The target is an SCP2 sterol-binding domain-containing protein from a Deltaproteobacteria bacterium.

Target sequence: MVTTFQPTTASAAVEGLPQVFDPAAAAGVEAVILFDLSGREPGQWTVVLHDGTCRVMHGRTMEPTVTLVMDSDVWLAIARGEKSGRDAFMNGEYQVNGDLMFMMRFGKIFPVS

Starting minibinder sequence: QRFDFEAFLRGNDGSPRDYEEGLAELRRRYRELEEEGNDEEREEVWREFLILRAEYRKNYRRYLKKNQ

A model of the two together, with the target as the first chain:
Amino acid sequence: MVTTFQPTTASAAVEGLPQVFDPAAAAGVEAVILFDLSGREPGQWTVVLHDGTCRVMHGRTMEPTVTLVMDSDVWLAIARGEKSGRDAFMNGEYQVNGDLMFMMRFGKIFPVS
Amino acid sequence: QRFDFEAFLRGNDGSPRDYEEGLAELRRRYRELEEEGNDEEREEVWREFLILRAEYRKNYRRYLKKNQ
């Protein structure tokens, strides 16, 4: 019973978020998360948390409640558990726009390590 | 000397300078704790940082003008 989330690309890491999504941790959470990635794998993805579900769409498809602006390599390292998302944020390695308080719940909603 | 978040909040006059100083101190404290491996304290500093930055963003118009 080992959950291993080891994406090899930044796009797979975003698109795979439903695989690690914890609906109990997301209870009562309504969010539209924009992943705004730069670097080796630039692109945008919209992740919708609604009524205990998680859906991923390519591109900016809705008005985000929170936006994660980061280099795709940083995102991939976080998704693979090789870098702490908290440490990366506190060290200024990525930016969060919008609902900053949502970030307190992000790691519980998507436990990747 | 340890950064005392509650004492900082009591002395914070709501100016952009005070917020920026508090955020910088919390980042410095966080880096210190990384070297010591104090995960529980790092989590607390992280929560304090999010709270302070969210409060600063509530004063967005004044903050934006100050950060020209």

All structures and binding effects described here were predicted by computation, not measured.

The first binder mutant, D39Y/E43Q/R57F, came out behind the starting sequence in the prediction. In the binder's third helix, D39 and E43 had formed salt bridges with target R86, and R57 had hydrogen-bonded to the backbone of target V96. The new side chains could not supply the same charges or guanidinium donor, and no reliable complex was obtained. No single substitution could be blamed.

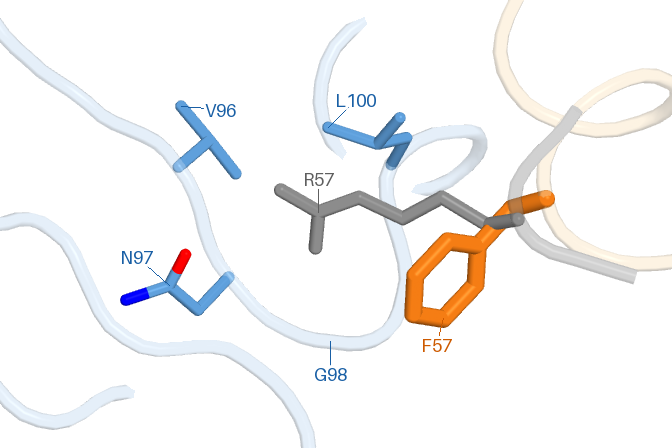
R57F near target V96, N97, G98 and L100, with the old side chain in gray, the new one in orange and target residues in blue. Only one of the repeated predictions is pictured each time, with dashes for its possible hydrogen bonds; the text follows the consensus of the predictions, so the two can differ.

R42K lowered predicted affinity. In the third helix, R42 had paired with target D87 while lying close to the like charge of target R86. Lysine preserved the positive charge, yet the mutant could not be placed with confidence, leaving the cause unclear.

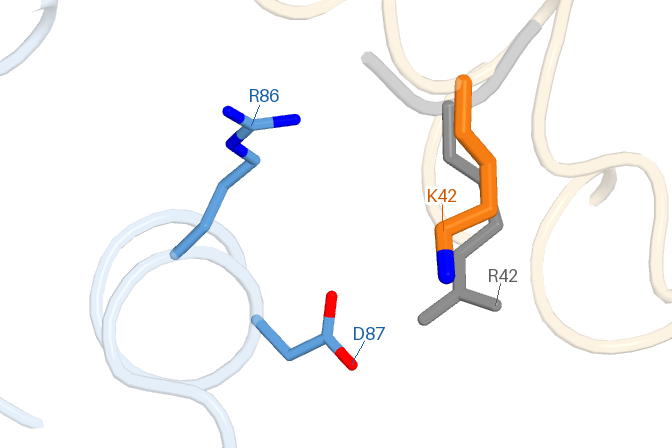
R42K beside target R86 and D87.

With E43D, predicted binding was improved, and this mutant became the parent sequence. Glutamate had formed a salt bridge with target R86 alone, whereas aspartate engaged both R86 and K108. The shorter side chain apparently positioned its carboxylate to serve two cations, outweighing the loss of the bridge from binder R42 to target D87.

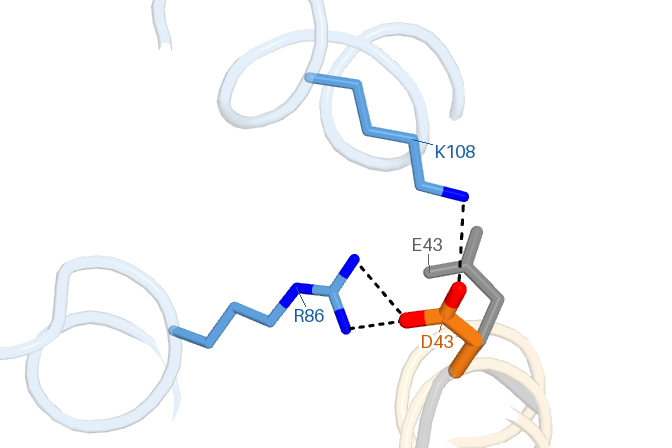
E43D with target R86 and K108, the old binder superimposed on the new pose.

Predicted affinity was lower for F49L. The third-helix phenylalanine had rested against target F89 and M90, but leucine reached only M90. Binder W46 also lost contact with target M90, and binder L50 with target L100, suggesting that the broad ring supported the surrounding hydrophobic packing.

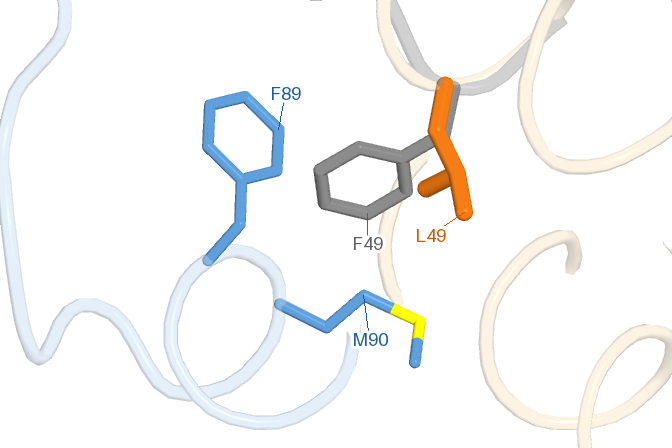
F49L against target F89 and M90.

I51S fell far behind the parent sequence in the prediction. Isoleucine, also on the third helix, had touched target M101, and with serine no dependable binding arrangement emerged. A small polar group was probably a poor substitute for hydrocarbon beside methionine, although one contact hardly explained so large an effect.

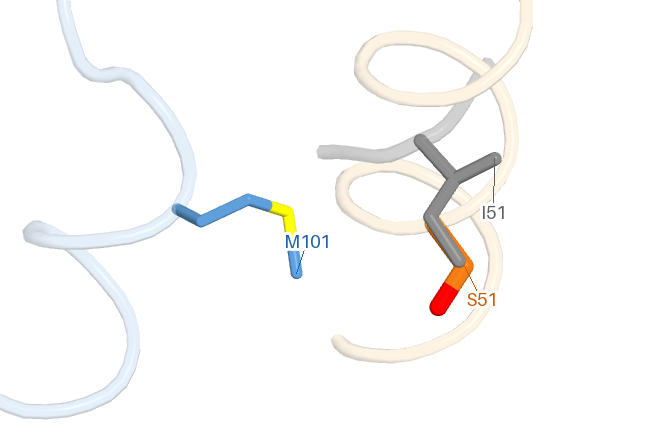
I51S next to target M101.

L50M reduced predicted binding. Leucine lay at the heart of the hydrophobic interface, contacting target F89, L100, M101, M103 and M104, and methionine let go of L100 and M101. The branched shape of leucine seemed to fill this site better than a flexible, linear chain of similar size.

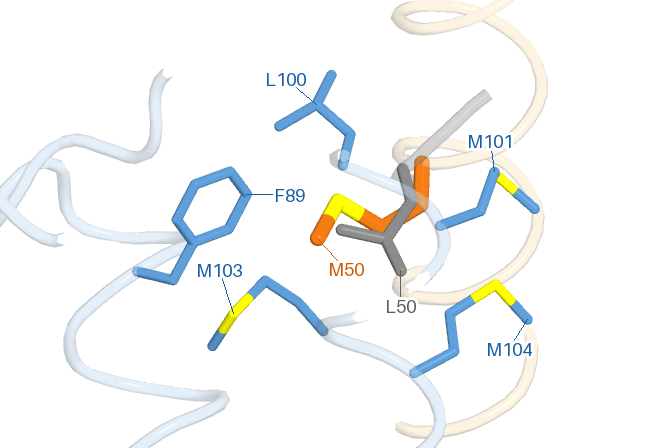
L50M among target F89, L100, M101, M103 and M104.

R27I left predicted binding essentially unchanged, and the parent sequence was retained. In the second helix, R27 had both leaned on target M90 and hydrogen-bonded to its backbone. Isoleucine kept only the nonpolar contact, while a new salt bridge between binder R31 and target D87 may have compensated for the missing bond.

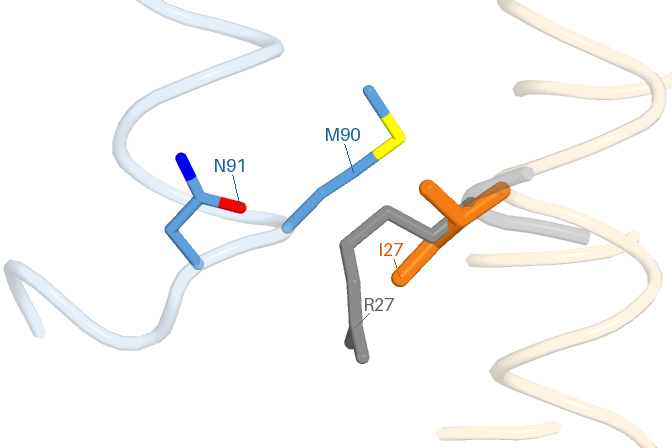
R27I near target M90 and N91.

The A54L mutant had lower predicted affinity. The third-helix alanine had only grazed target L100, whereas leucine pressed against both L100 and M101. Binder L50, however, lost its contacts with target L100 and M103. Added bulk at the margin thus appeared to come at the expense of central packing.

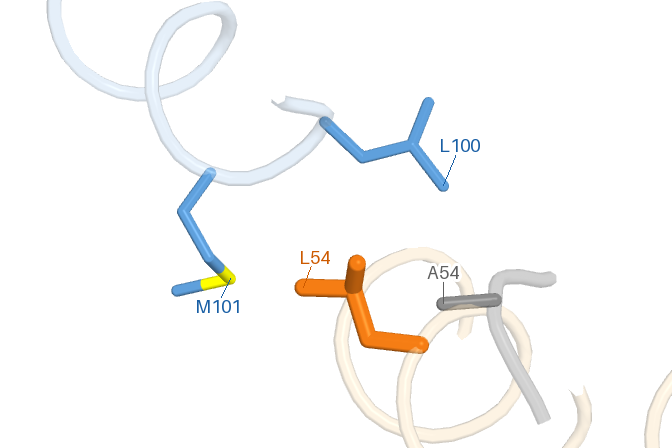
A54L facing target L100 and M101.

E34H/F49L/R53I came out behind in the prediction. H34, on the second helix, removed a negative charge near target D87, and L49 still contacted target F89 and M90. On the third helix, I53 lay against target L100 and M101, where arginine had met F89 and L100. The binder shifted, bringing its Y19 and L23 into contact but separating its L50 from target F89 and its R47 from target M104. F49L had already been unfavorable alone, so the other two substitutions could not be judged.

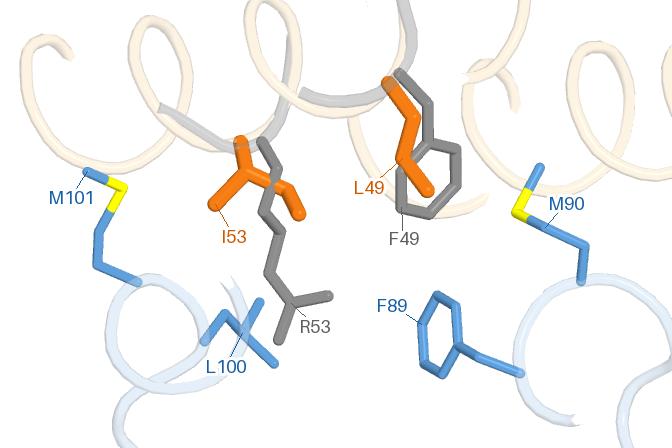
R53I and F49L with target F89, M90, L100 and M101, the old binder superimposed on the new pose.

Tested by itself, R57F reduced predicted binding. The hydrogen bond to the backbone of target V96, a strand residue, gave way to a ring contact with target L100, which binder L50 no longer touched. As with A54L, a peripheral side chain gained contact with L100 while L50 lost it, apparently a poor exchange.

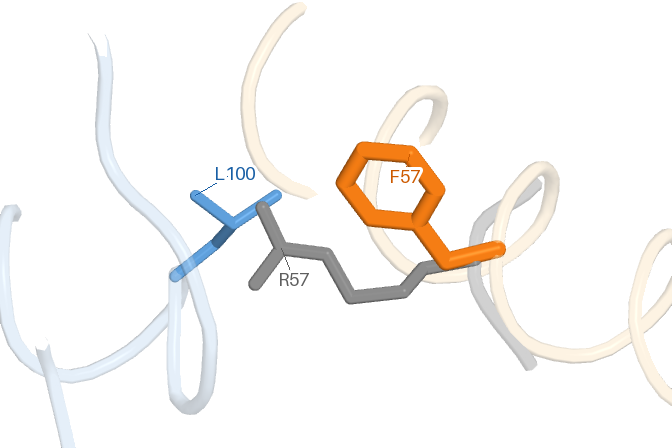
R57F beside target L100, the old binder superimposed on the new pose.

Predicted affinity was higher for R27K, which joined E43D in the parent sequence. Lysine stayed against target M90 but hydrogen-bonded to target N91 instead of the M90 backbone. Binder R53 gained bonds to the backbone of target F89 and Y94, although both it and binder L50 lost contact with target L100. The bridge from binder R31 to target D87 also formed, as it had with R27I without net benefit, making the new hydrogen bonds the likelier source of the gain.

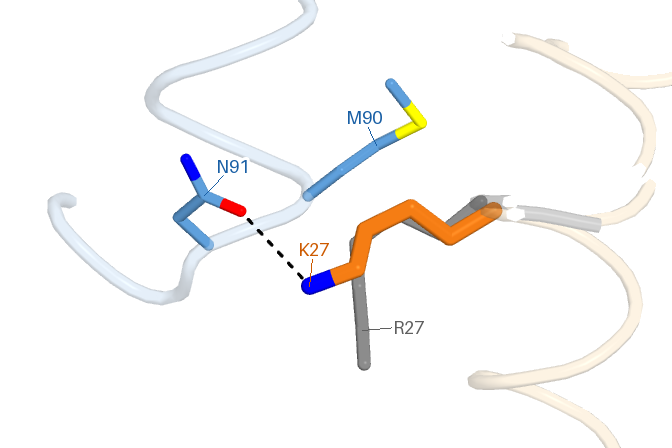
R27K next to target M90 and N91.

R47E came out behind in the prediction. The third-helix arginine had lain across target M101 and M104, presumably using its long aliphatic stem, while glutamate met only M104. Binder L50 regained target L100, but binder W46 lost target M104 and binder R53 lost both backbone bonds. These changes may have mattered more than the charge reversal itself.

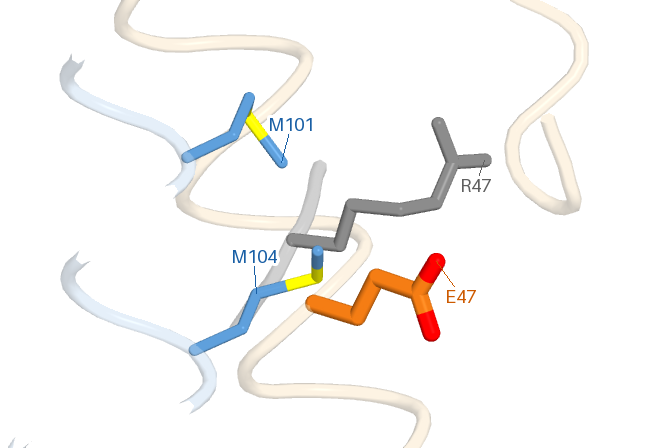
R47E alongside target M101 and M104.

Predicted binding was reduced by W46F. In the third helix, tryptophan had contacted target R86, F89, M90 and M104 and hydrogen-bonded to the backbone of target M103. Phenylalanine covered the same residues but lacked the indole NH. Hydrogen bonds from binder R53 to target F89 and Y94, and from binder R57 to target N97, also disappeared, suggesting that the indole helped set the binder's orientation.

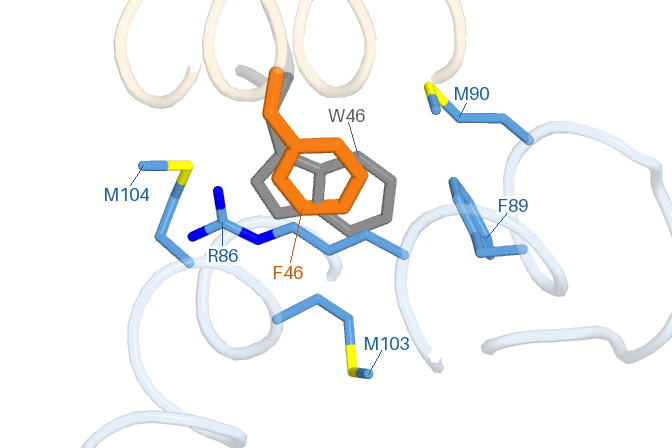
W46F amid target R86, F89, M90, M103 and M104.

G14H/R42M/R53K came out ahead in the prediction, and all three substitutions entered the parent sequence. Loop position 14 made no persistent target contact with either side chain. M42 removed a positive charge close to target R86, plausibly easing repulsion. K53 gave up arginine's backbone bonds but lay against target F89 and L100, and binder L50 recovered L100 as well. The gain could not be assigned to one substitution, and it came despite losing the links from binder R31 to target D87 and binder R57 to target N97.

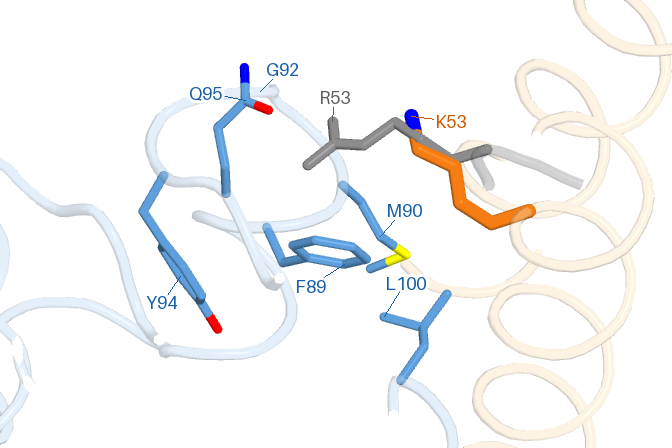
R53K near target F89, M90, G92, Y94, Q95 and L100.

Predicted affinity was far lower with W46D, for which no credible complex was modelled. Aspartate offered neither the indole's broad surface nor its donor for the backbone of target M103. Placing a carboxylate among target F89, M90 and M104 would probably also carry a heavy desolvation cost, even with target R86 nearby.

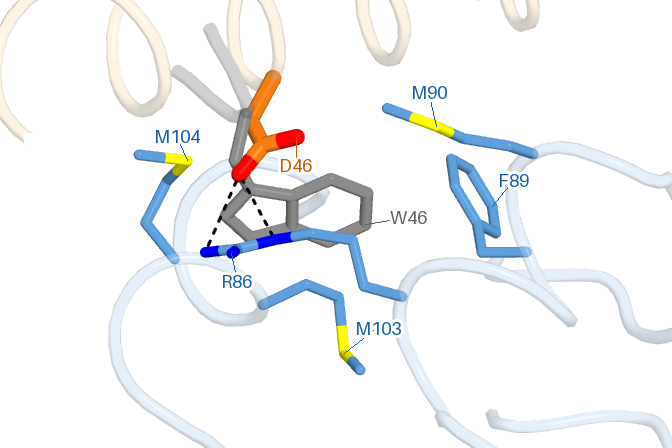
W46D within reach of target R86, F89, M90, M103 and M104.

For G11N/D39L/R47E, predicted binding was about the same, and the mutant was not carried forward. Neither loop position 11 nor position 39 held a steady target contact before or after substitution. In this parent sequence R47 touched only target M104, a contact glutamate preserved. That may explain why R47E was tolerated here, though compensation by the other substitutions remained possible.

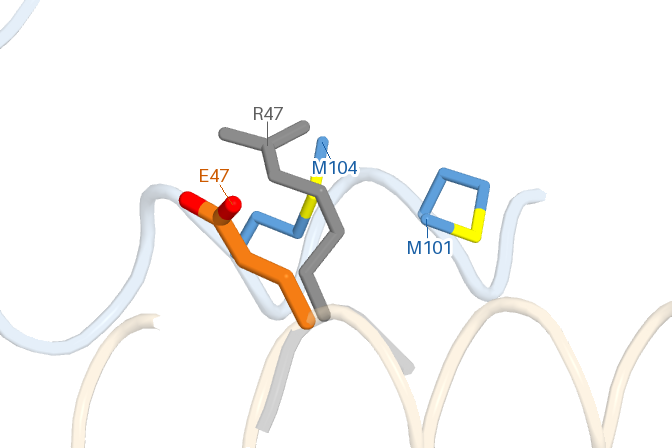
R47E close to target M101 and M104.

R31D/L50Y/I51T sharply reduced predicted binding. On the second helix, D31 lost arginine's faint contact with target N91. Y50 failed to meet target M101 and M104 as leucine had, and T51 merely brushed M101. Binder D43 lost its bridge to target K108, and binder W46 lost target F89 and its bond to target M103. New polar links from binder Y30 to target R86 and D87, and from binder D39 to R86, did not make up the deficit. Disrupted central packing was a likely cause, consistent with L50M and I51S.

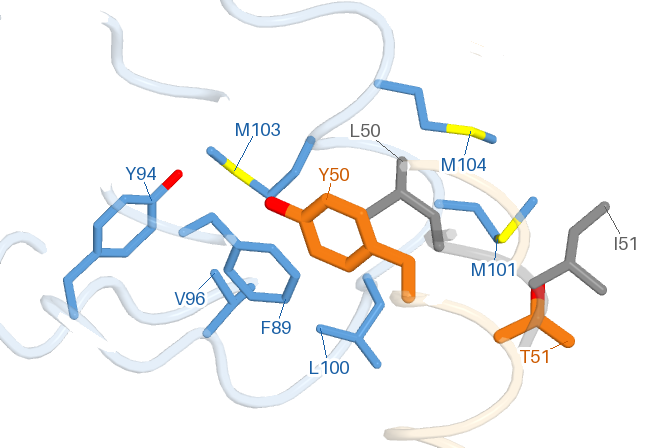
L50Y and I51T with target F89, Y94, V96, L100, M101, M103 and M104.

The R31M/E34Y/A54V mutant had lower predicted affinity. M31 lightly touched target M90 and N91, Y34 replaced a like-charge encounter with packing against target D87, and V54 reached target L100 and M101. These seemingly favorable contacts did not explain the decline, although the result echoed A54L, the other enlargement of that alanine.

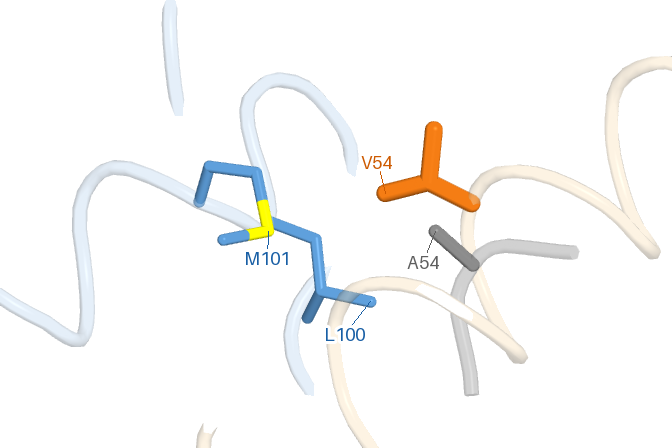
A54V opposite target L100 and M101.

R10A made no appreciable difference to predicted binding and was not adopted. This position in the first helix had no lasting contact with the target as either arginine or alanine.

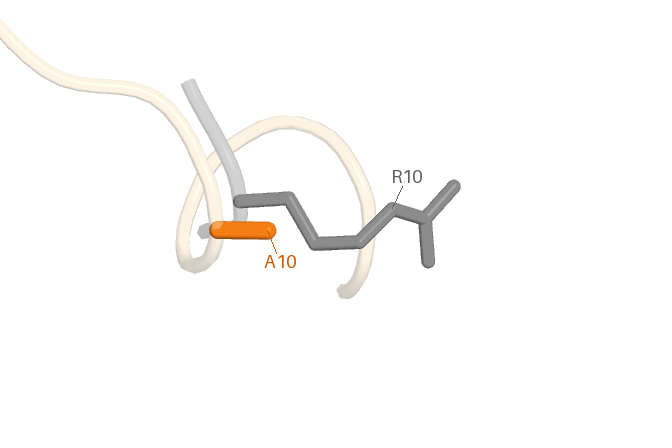
R10A, with no target residue close enough to be drawn.

The best design overall carried G14H/R27K/R42M/E43D/R53K. It came out far ahead of the starting sequence in the prediction, with a confidently modelled interface.

Final sequence: QRFDFEAFLRGNDHSPRDYEEGLAELKRRYRELEEEGNDEEMDEVWREFLILKAEYRKNYRRYLKKNQ

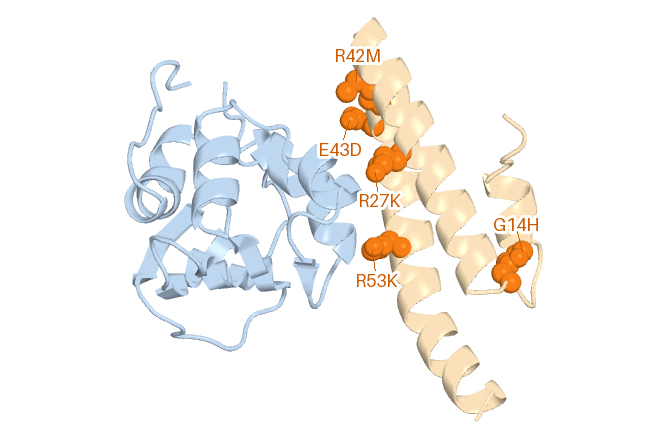
The whole final complex, with the target in pale blue, the binder in pale orange and side chains that differ from the start as orange spheres.

The predictions favored a binder whose third helix closely fitted the hydrophobic surface formed by target F89, M90, L100, M101, M103 and M104. That fit called for tryptophan at binder position 46, with its hydrogen bond to the target backbone, an aromatic F49, a branched L50 and a nonpolar I51. Around this core, the preferred binder residues were D43 between target R86 and K108, K27 reaching target N91, and R57 bonding to the backbone of target V96. Y30 covered target R86 and M90, and R47 rested on target M104. An uncharged M42 and a lysine at 53 were favored as part of a combined change.

The predictions argued against polar replacements at binder positions 46 and 51, reshaping L50, shrinking F49, enlarging A54 and exchanging the donor at 57 for an aromatic ring. Extra contacts at the rim generally did not pay when they disturbed the packing at the center.